The target is 5-hydroxyisourate hydrolase from Galdieria.

Target sequence: MTDTSGLSVHVIDSVCGTAAQGIRVSLYYKENTRDEKYSLMVEDETNADGRVDQLAPDGTLAPGTYKIRFHCLEYFSKQSMTCFYPFCDVVFSVGSYFSHFHIPLILSPFGYTTYKGV

Starting nanobody, numbered sequentially along the chain: EVQLVESGGGLVQPGGSLRLSCAASGYIIKFALLGWYRQAPGKGREFVAAISSEGSTEYADSVKGRFTISRDNSKNTVYLQMNSLRAEDTAVYYCAAGPRRIEDMRYWGQGTQVTVSS

Here is the predicted structure of the unmutated complex.
């Protein structure tokens, strides 16, 4: 990696206590700090371990404001389950010096928890 | 909201040339696989050309040597240069975008008509 950061995510399905395989994840970048408009950069899907290890690979995560959208209703609907959230958005900032960001999501149909991981 | 808008279609004589453009909004194409597809009357939609985020290109056999796909990331636009046009090239041409693979094209334009006739 160059002087820009990378990004990974990990989703745990707390209903089953297992990795959330097959959840679609969208990464957005804020085009303009004033108008709150986000443009899509990358989409991927979590693997069997519930991870997208290089959601933002190859130094593509420059400083700025980003949003990750986890398509949780889509995921639970495949299992014939409801979900209170159509999707879960996690907005975060990337500073001037980082090597890699990790964002875990602990997900259920009616609640979620996220934090900055290691 | 991702939008892809094609332009540049029209009526052209056999042997002529046209250049199609596809402007994207709400999607930063720098990170996208981009492609062109076409659908002739009474036929299914068929692959024409694709260009990866790294610039690698792929073409359908029927258009190799005559069509050139290109991208201008600074203008958020993808192009299809069509030379030596034939009657068989008559179709609606669609711009498409996805993250990595041709089968993952998730976003589609409305299409632009290309008609090759005397």
């Amino acid at each position: 990696m160059t002087d820009t950061s990378g990004l990974s995510v990990h989703v745990i399905d707390s209903v089953c206590g297992t990795a959330a395989q097959g959840i679609r994840v969208s990464l957005y970048y804020k085009e303009n700090t004033r108008d709150e408009k986000y443009s899509l950069m990358v989409e991927d899907e979590t693997n069997a371990d519930g991870r997208v290890d290089q959601l933002a690979p190859d130094g593509t995560l420059a400083p700025g404001t980003y949003k990750i959208r986890f398509h949780c209703l889509e995921y639970f609907s495949k299992q014939s389950m409801t979900c209170f959230y159509p999707f879960c958005d996690v907005v975060f900032s990337v500073g001037s010096y980082f090597s890699h960001f990790h964002i875990p999501l602990i997900l259920s149909p009616f609640g979620y928890t996220t934090y900055k991981g290691v | 909201e991702v939008q892809l808008v094609e332009s540049g279609g029209g009526l052209v004589q056999p042997g002529g040339s046209l250049r199609l453009s596809c402007a994207a909004s709400g999607y930063i194409i720098k990170f996208a696989l981009l492609g062109w597809y076409r659908q002739a009357p009474g036929k299914g939609r068929e692959f024409v050309a694709a260009i990866s985020s790294e610039g690698s290109t792929e073409y359908a056999d029927s258009v190799k040597g005559r069509f050139t796909i290109s991208r201008d990331n600074s203008k958020n636009t993808v192009y299809l240069q069509m030379n030596s046009l034939r009657a068989e090239d008559t179709a609606v041409y669609y711009c498409a975008a996805g993250p990595r693979r041709i089968e993952d094209m998730r976003y589609w334009g409305q299409g632009t008509q290309v008609t090759v006739s005397s």

Every structure and outcome here is computed, and none comes from a binding measurement.

What happens when the starting nanobody takes the replacements P99S and R100T in CDR3?

Result: Predicted binding is improved. P99 only grazes the target's E43, whereas S99 rests against it and hydrogen bonds to its backbone, which proline, lacking a donor, cannot do. T100 gives up the old salt bridge to the target's D44, but the pose shifts and the binder's R101 now pairs with that aspartate. Neither replacement can take the credit alone, and both carry forward.

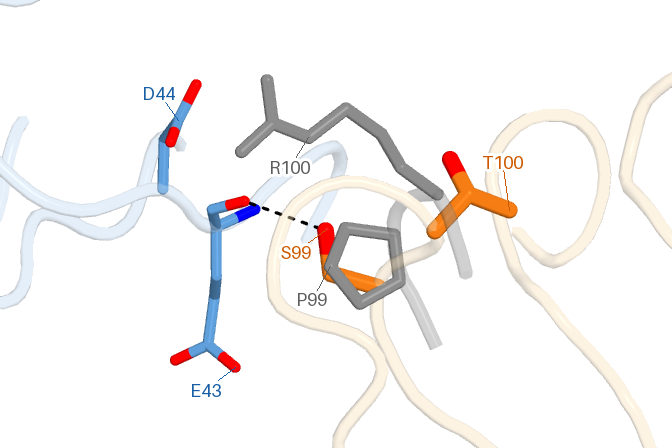
P99S and R100T beside the target's E43 and D44, with old side chains gray, new ones orange and target residues blue. Dashes in these pictures mark polar contacts in a single prediction; the text goes by what most predictions agree on, which may be fewer bonds.

How does the best design so far respond to F31T in CDR1 with R101V in CDR3?

Result: Computed binding goes down sharply, and the nanobody can no longer be placed with confidence. F31 lies against the target's M41. R101 touches the target's V42, forms a salt bridge with D44 and hydrogen bonds to the backbone of Q54 and L55. Threonine lacks the broad ring and valine the charge and reach, so either could be responsible. Neither is kept.

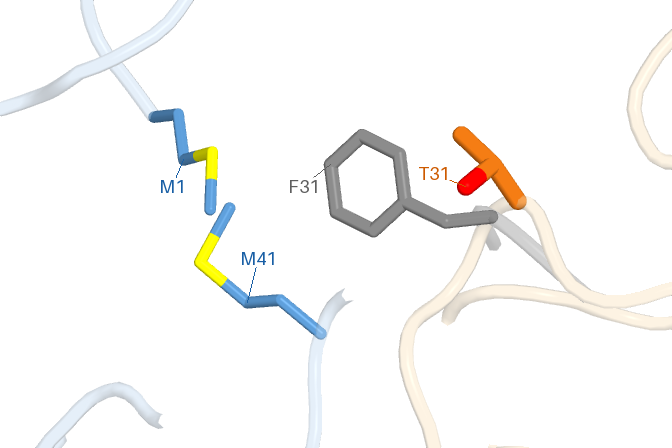
F31T, laid onto the earlier design's pose, with the target's M1 and M41.

What about I28V in CDR1 together with R101N?

Result: The pair is expected to hurt badly, leaving the pose uncertain. I28 nestles against the target's Y29, E31 and S39 while its backbone bonds to that of L40, and valine offers a little less surface. Asparagine is polar but too short and uncharged to imitate R101 at the target's D44. The two effects cannot be separated, and both replacements are dropped.

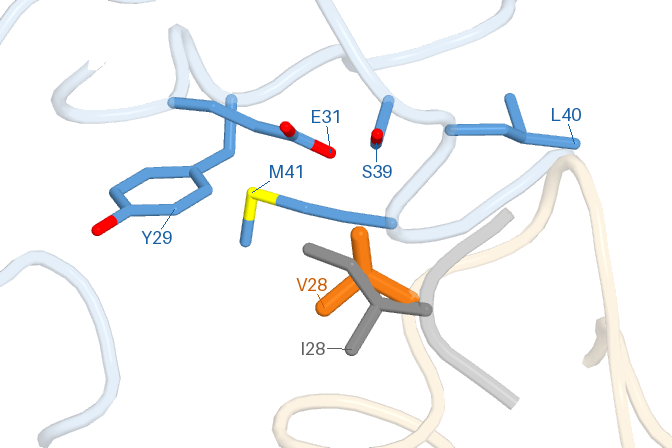
I28V with the target's Y29, E31, S39, L40 and M41.

Does G98R, in CDR3, change the prediction?

Result: It is expected to help. Neither glycine nor arginine makes steady contact with the target here, but the binder's F31 gains a contact with the target's P57. The effect may be indirect, perhaps through a less flexible CDR3 that seats the neighboring loop differently. R98 joins the best design so far.

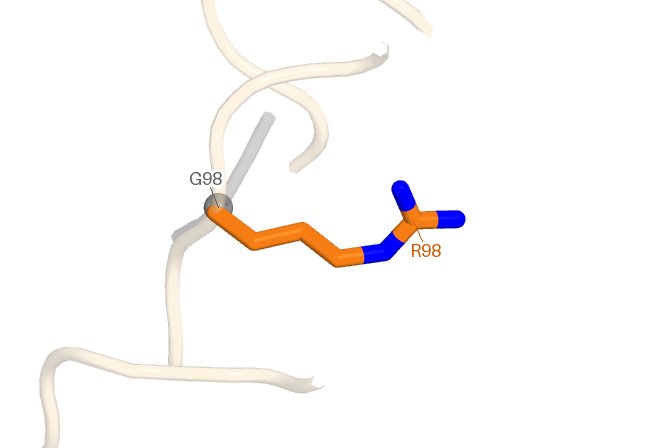
G98R, with no target residue close enough to be drawn.

What does Y107S do at the end of CDR3?

Result: Predicted binding is greatly reduced, with no reliable pose. Y107 leans on the target's L40 and E43 and hydrogen bonds to E43. Serine keeps a hydroxyl, but probably cannot reach the glutamate or cover the leucine without the ring. Tyrosine stays.

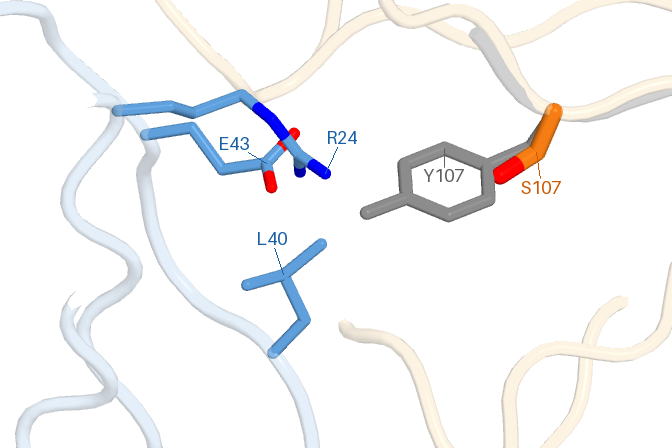
Y107S, laid onto the earlier design's pose, with the target's R24, L40 and E43.

How does a design with S99R in CDR3 fare?

Result: Computed binding drops steeply, and no dependable pose emerges. S99 fits against the target's V42 and E43 and bonds to the E43 backbone. Although a nearby glutamate might seem to invite arginine, the long side chain probably crowds a place where the chains come close. Serine is retained.

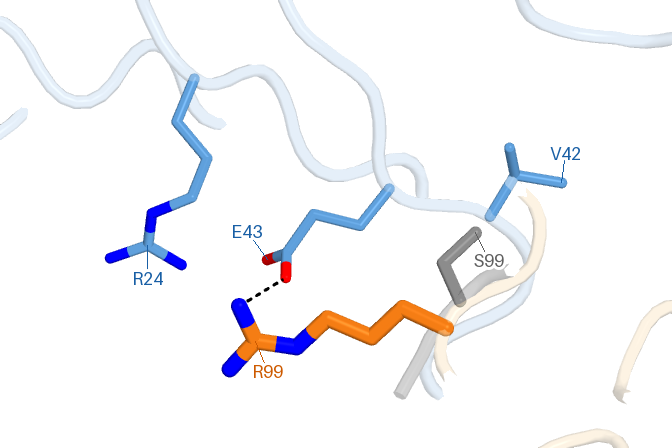
S99R with the target's R24, V42 and E43.

What follows from S53R in CDR2?

Result: Computed binding goes up. S53 has no lasting contact with the target, while R53 forms a salt bridge with the target's loop residue D58. Arginine appears to have both the length and the charge to reach an acid that serine leaves unused. This design becomes the best so far.

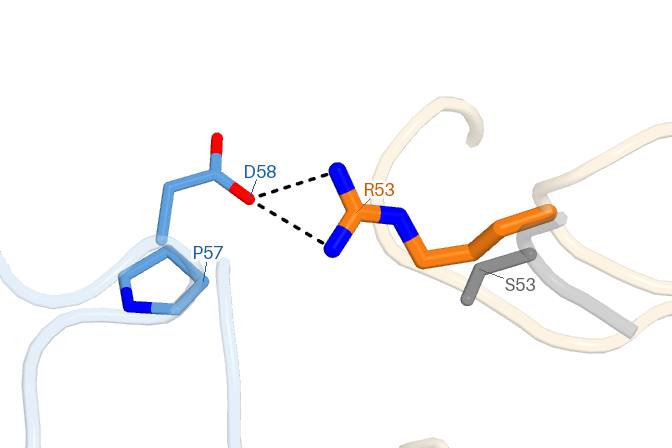
S53R with the target's P57 and D58.

What is the effect of F31V in CDR1?

Result: This replacement is expected to hurt a great deal, and the binder's position becomes uncertain. The F31 ring touches both M41 and P57 of the target. Valine is also hydrophobic but probably too small to span them, which suggests that the lost ring could also account for the earlier result with threonine. F31 remains.

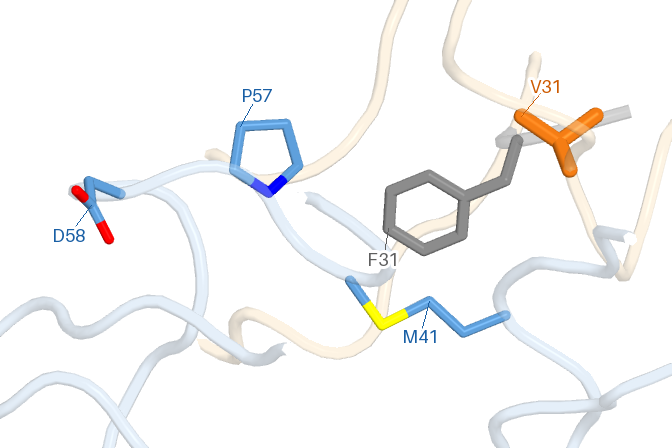
F31V with the target's M41, P57 and D58.

How do R53N in CDR2 and R106L in CDR3 work together?

Result: Predicted binding is much reduced, and the complex is not confidently modelled. The design removes the charges behind R53's salt bridge to the target's D58 and R106's to E43. Leucine would relieve the like-charge encounter between R106 and the target's R24, but any such benefit is not enough. Earlier designs hold a pose without R53, so suspicion falls on R106L, though it is not isolated. Both arginines stay.

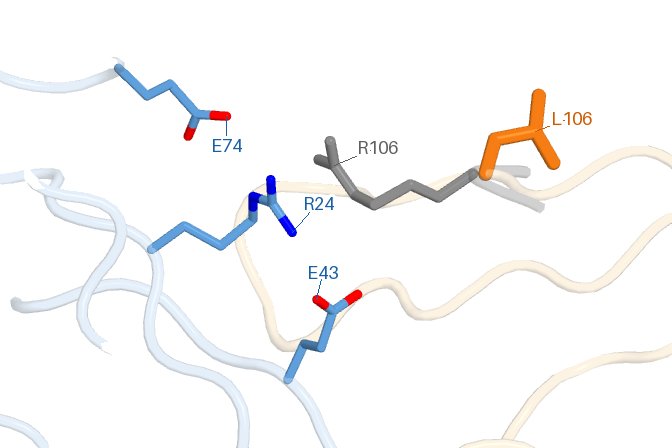
R106L, laid onto the earlier design's pose, with the target's R24, E43 and E74.

What if G26R in CDR1 is combined with R53S?

Result: Computed binding falls a long way, with no trustworthy pose. G26 makes a backbone-to-backbone hydrogen bond with the target's L40, and a bulky side chain may disturb that approach. R53S gives up the bridge to the target's D58, but only restores a serine that earlier designs tolerate, so G26R is the likelier cause. The pair is discarded.

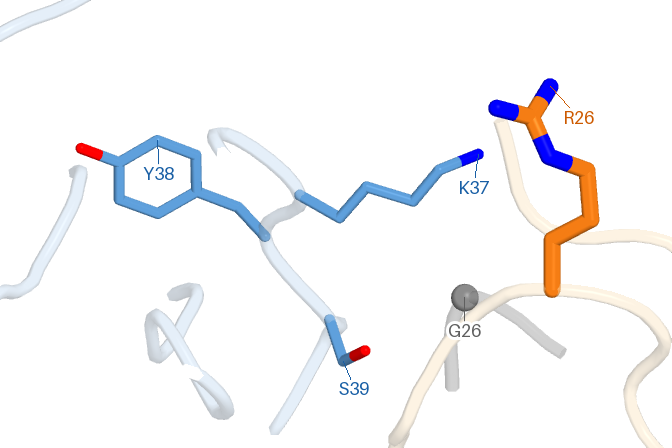
G26R, laid onto the earlier design's pose, with the target's K37, Y38 and S39.

Where do the neighboring CDR1 replacements Y27F and I28R lead?

Result: They are expected to hurt severely, and the prediction settles on no clear pose. Y27 rests on the target's L40, and phenylalanine preserves its ring. I28R is the more drastic change, putting a long, charged chain where isoleucine fits against the target's Y29, E31 and S39. It is the more plausible cause, but a role for the tyrosine hydroxyl cannot be excluded. Neither carries forward.

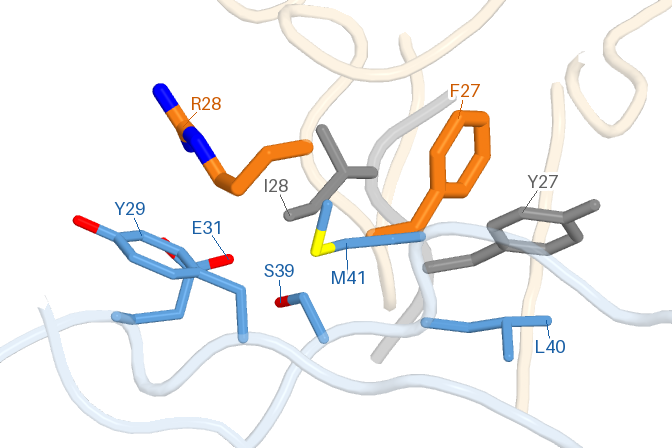
I28R and Y27F with the target's Y29, E31, S39, L40 and M41.

What comes of G26L in CDR1 with Y107R in CDR3?

Result: Predicted binding is reduced by a wide margin, and the pose is unresolved. Both binder positions meet the target's L40, G26 through its backbone and Y107 through its ring. Arginine could in principle pair with the target's E43, but lacks tyrosine's aromatic face, while leucine adds bulk where there was none. Either could do the damage, and both are set aside.

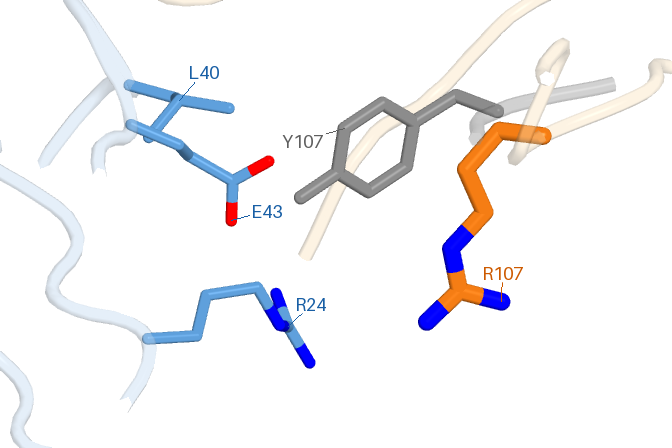
Y107R, laid onto the earlier design's pose, with the target's R24, L40 and E43.

And G26N on its own?

Result: Computed binding goes down heavily, again without a credible pose. Charged, hydrophobic and now polar residues here all appear in much weaker predictions, and this design isolates the position. The bond to the target's L40 may depend on a backbone shape or close approach that glycine allows best. G26 is kept.

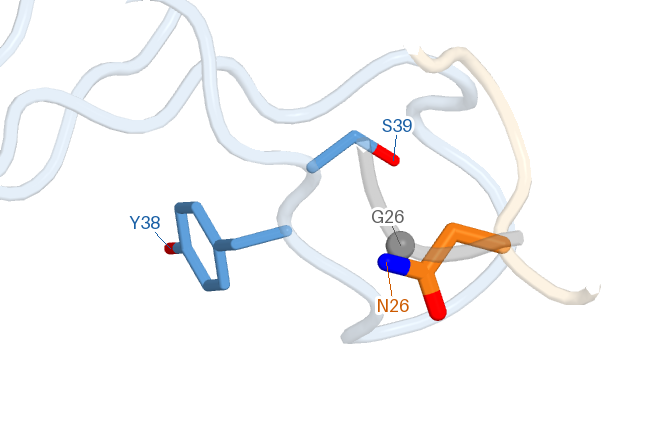
G26N, laid onto the earlier design's pose, with the target's Y38 and S39.

What does the prediction make of Y107E?

Result: The replacement is expected to hurt greatly, and the binder finds no convincing placement. Glutamate removes the ring from the target's L40 and would bring a negative charge toward E43. Repulsion may contribute, but serine and arginine share only the loss of tyrosine, making its combined packing and hydrogen bonding the more general explanation. Y107 stays.

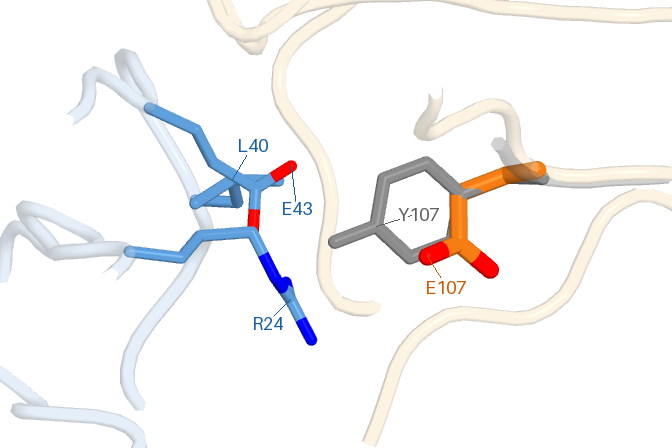
Y107E, laid onto the earlier design's pose, with the target's R24, L40 and E43.

How does Y27V in CDR1 compare with the best design so far?

Result: Predicted binding is strongly reduced. V27 still touches the target's L40, but other contacts change. The binder's F31 trades the target's P57 for T60, R53 loses its bridge to D58, and R101 comes away from V42. Tyrosine may therefore help set the shape of CDR1 and the angle of the whole binder. It is retained.

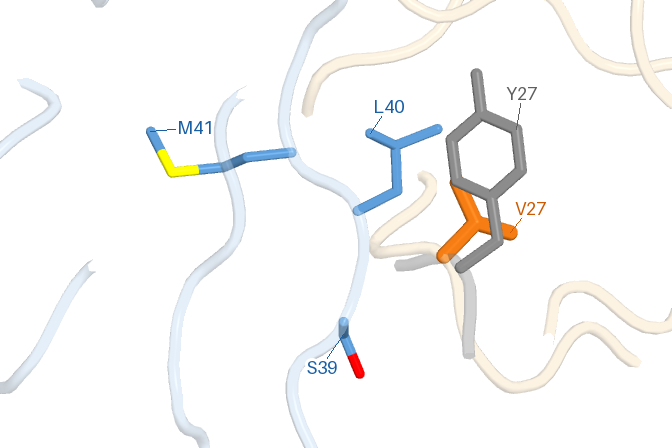
Y27V with the target's S39, L40 and M41.

What happens with I28A, next door in CDR1?

Result: Computed binding goes down substantially. A28 preserves the backbone bond to the target's L40 and the contact with Y29, but no longer reaches E31 or S39. Elsewhere, the binder's V2 leaves L40, F31 leaves P57, and R53 parts from D58. Isoleucine's shape seems to seat the binder in a way the backbone bond alone cannot, so I28 remains.

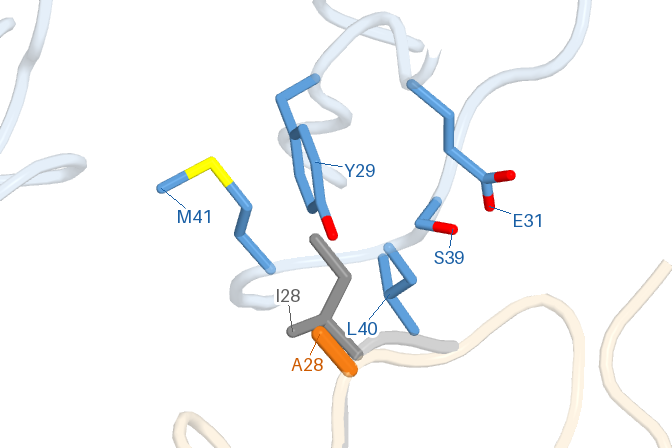
I28A with the target's Y29, E31, S39, L40 and M41.

What is the outcome of L33A in CDR1 with S52D in CDR2?

Result: Predicted binding is improved. Neither position touches the target steadily before or after, so the contacts do not explain the gain. An effect on loop shape is possible, but cannot be assigned to either replacement. Both enter the best design so far.

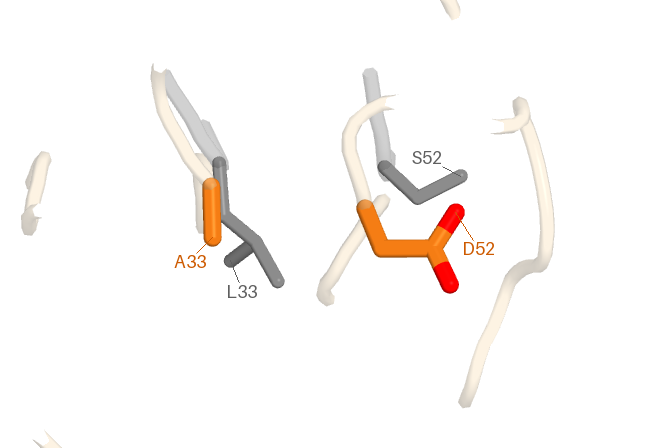
L33A and S52D, with no target residue close enough to be drawn.

How does that design respond to A33L together with R106K?

Result: Computed binding goes down by a large amount. L33 still makes no steady contact with the target. K106 keeps the salt bridge to the target's E43 and stays near the like charge of R24, but loses arginine's packing against R24. Arginine's flat guanidinium group may offer something that charge alone does not, although the return of leucine could also be responsible. Neither replacement is kept.

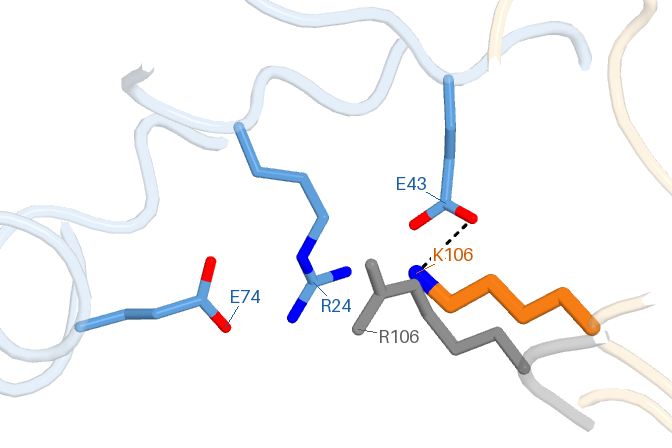
R106K with the target's R24, E43 and E74.

The best design overall carries L33A, S52D, S53R, G98R, P99S and R100T. Its predicted binding is far better than that of the starting nanobody, and its interface is modelled with confidence.

Final sequence: EVQLVESGGGLVQPGGSLRLSCAASGYIIKFAALGWYRQAPGKGREFVAAIDREGSTEYADSVKGRFTISRDNSKNTVYLQMNSLRAEDTAVYYCAARSTRIEDMRYWGQGTQVTVSS

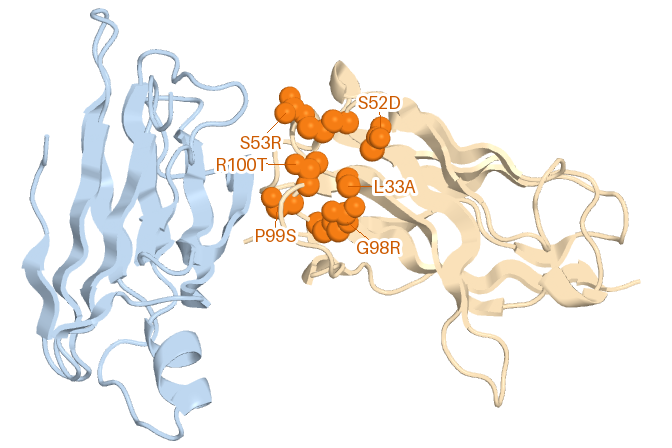
The whole final complex, with the target pale blue, the binder pale orange and side chains that differ from the start as orange spheres.

What does this target want from a binder?

The predictions favor a close fit along the target's strand from S39 to D44. In CDR1, that means glycine at 26 and isoleucine at 28, both bonding to the L40 backbone, with the isoleucine side chain against Y29, E31 and S39. It also means tyrosine at 27 on L40, which framework V2 touches too, and a large ring at 31 across M41 and P57.

In CDR3, they favor a small serine at 99 against the target's E43 backbone and tyrosine at 107 across L40 and E43, with I102 resting on E43 and D44. Arginines meet the target's acids: R53 pairs with D58, R106 with E43, and R101 with D44 while also bonding to the backbone from Q54 to A56. The case for R101 and R106 is less direct, since neither is replaced alone. R98 and the A33 and D52 pair are favored without steady contacts of their own.

The predictions argue against adding a side chain at binder position 26, shrinking 27, 28 or 31, crowding 99, or giving up the ring at 107. Positive charge is favored where it can reach a target acid without displacing a close-fitting residue.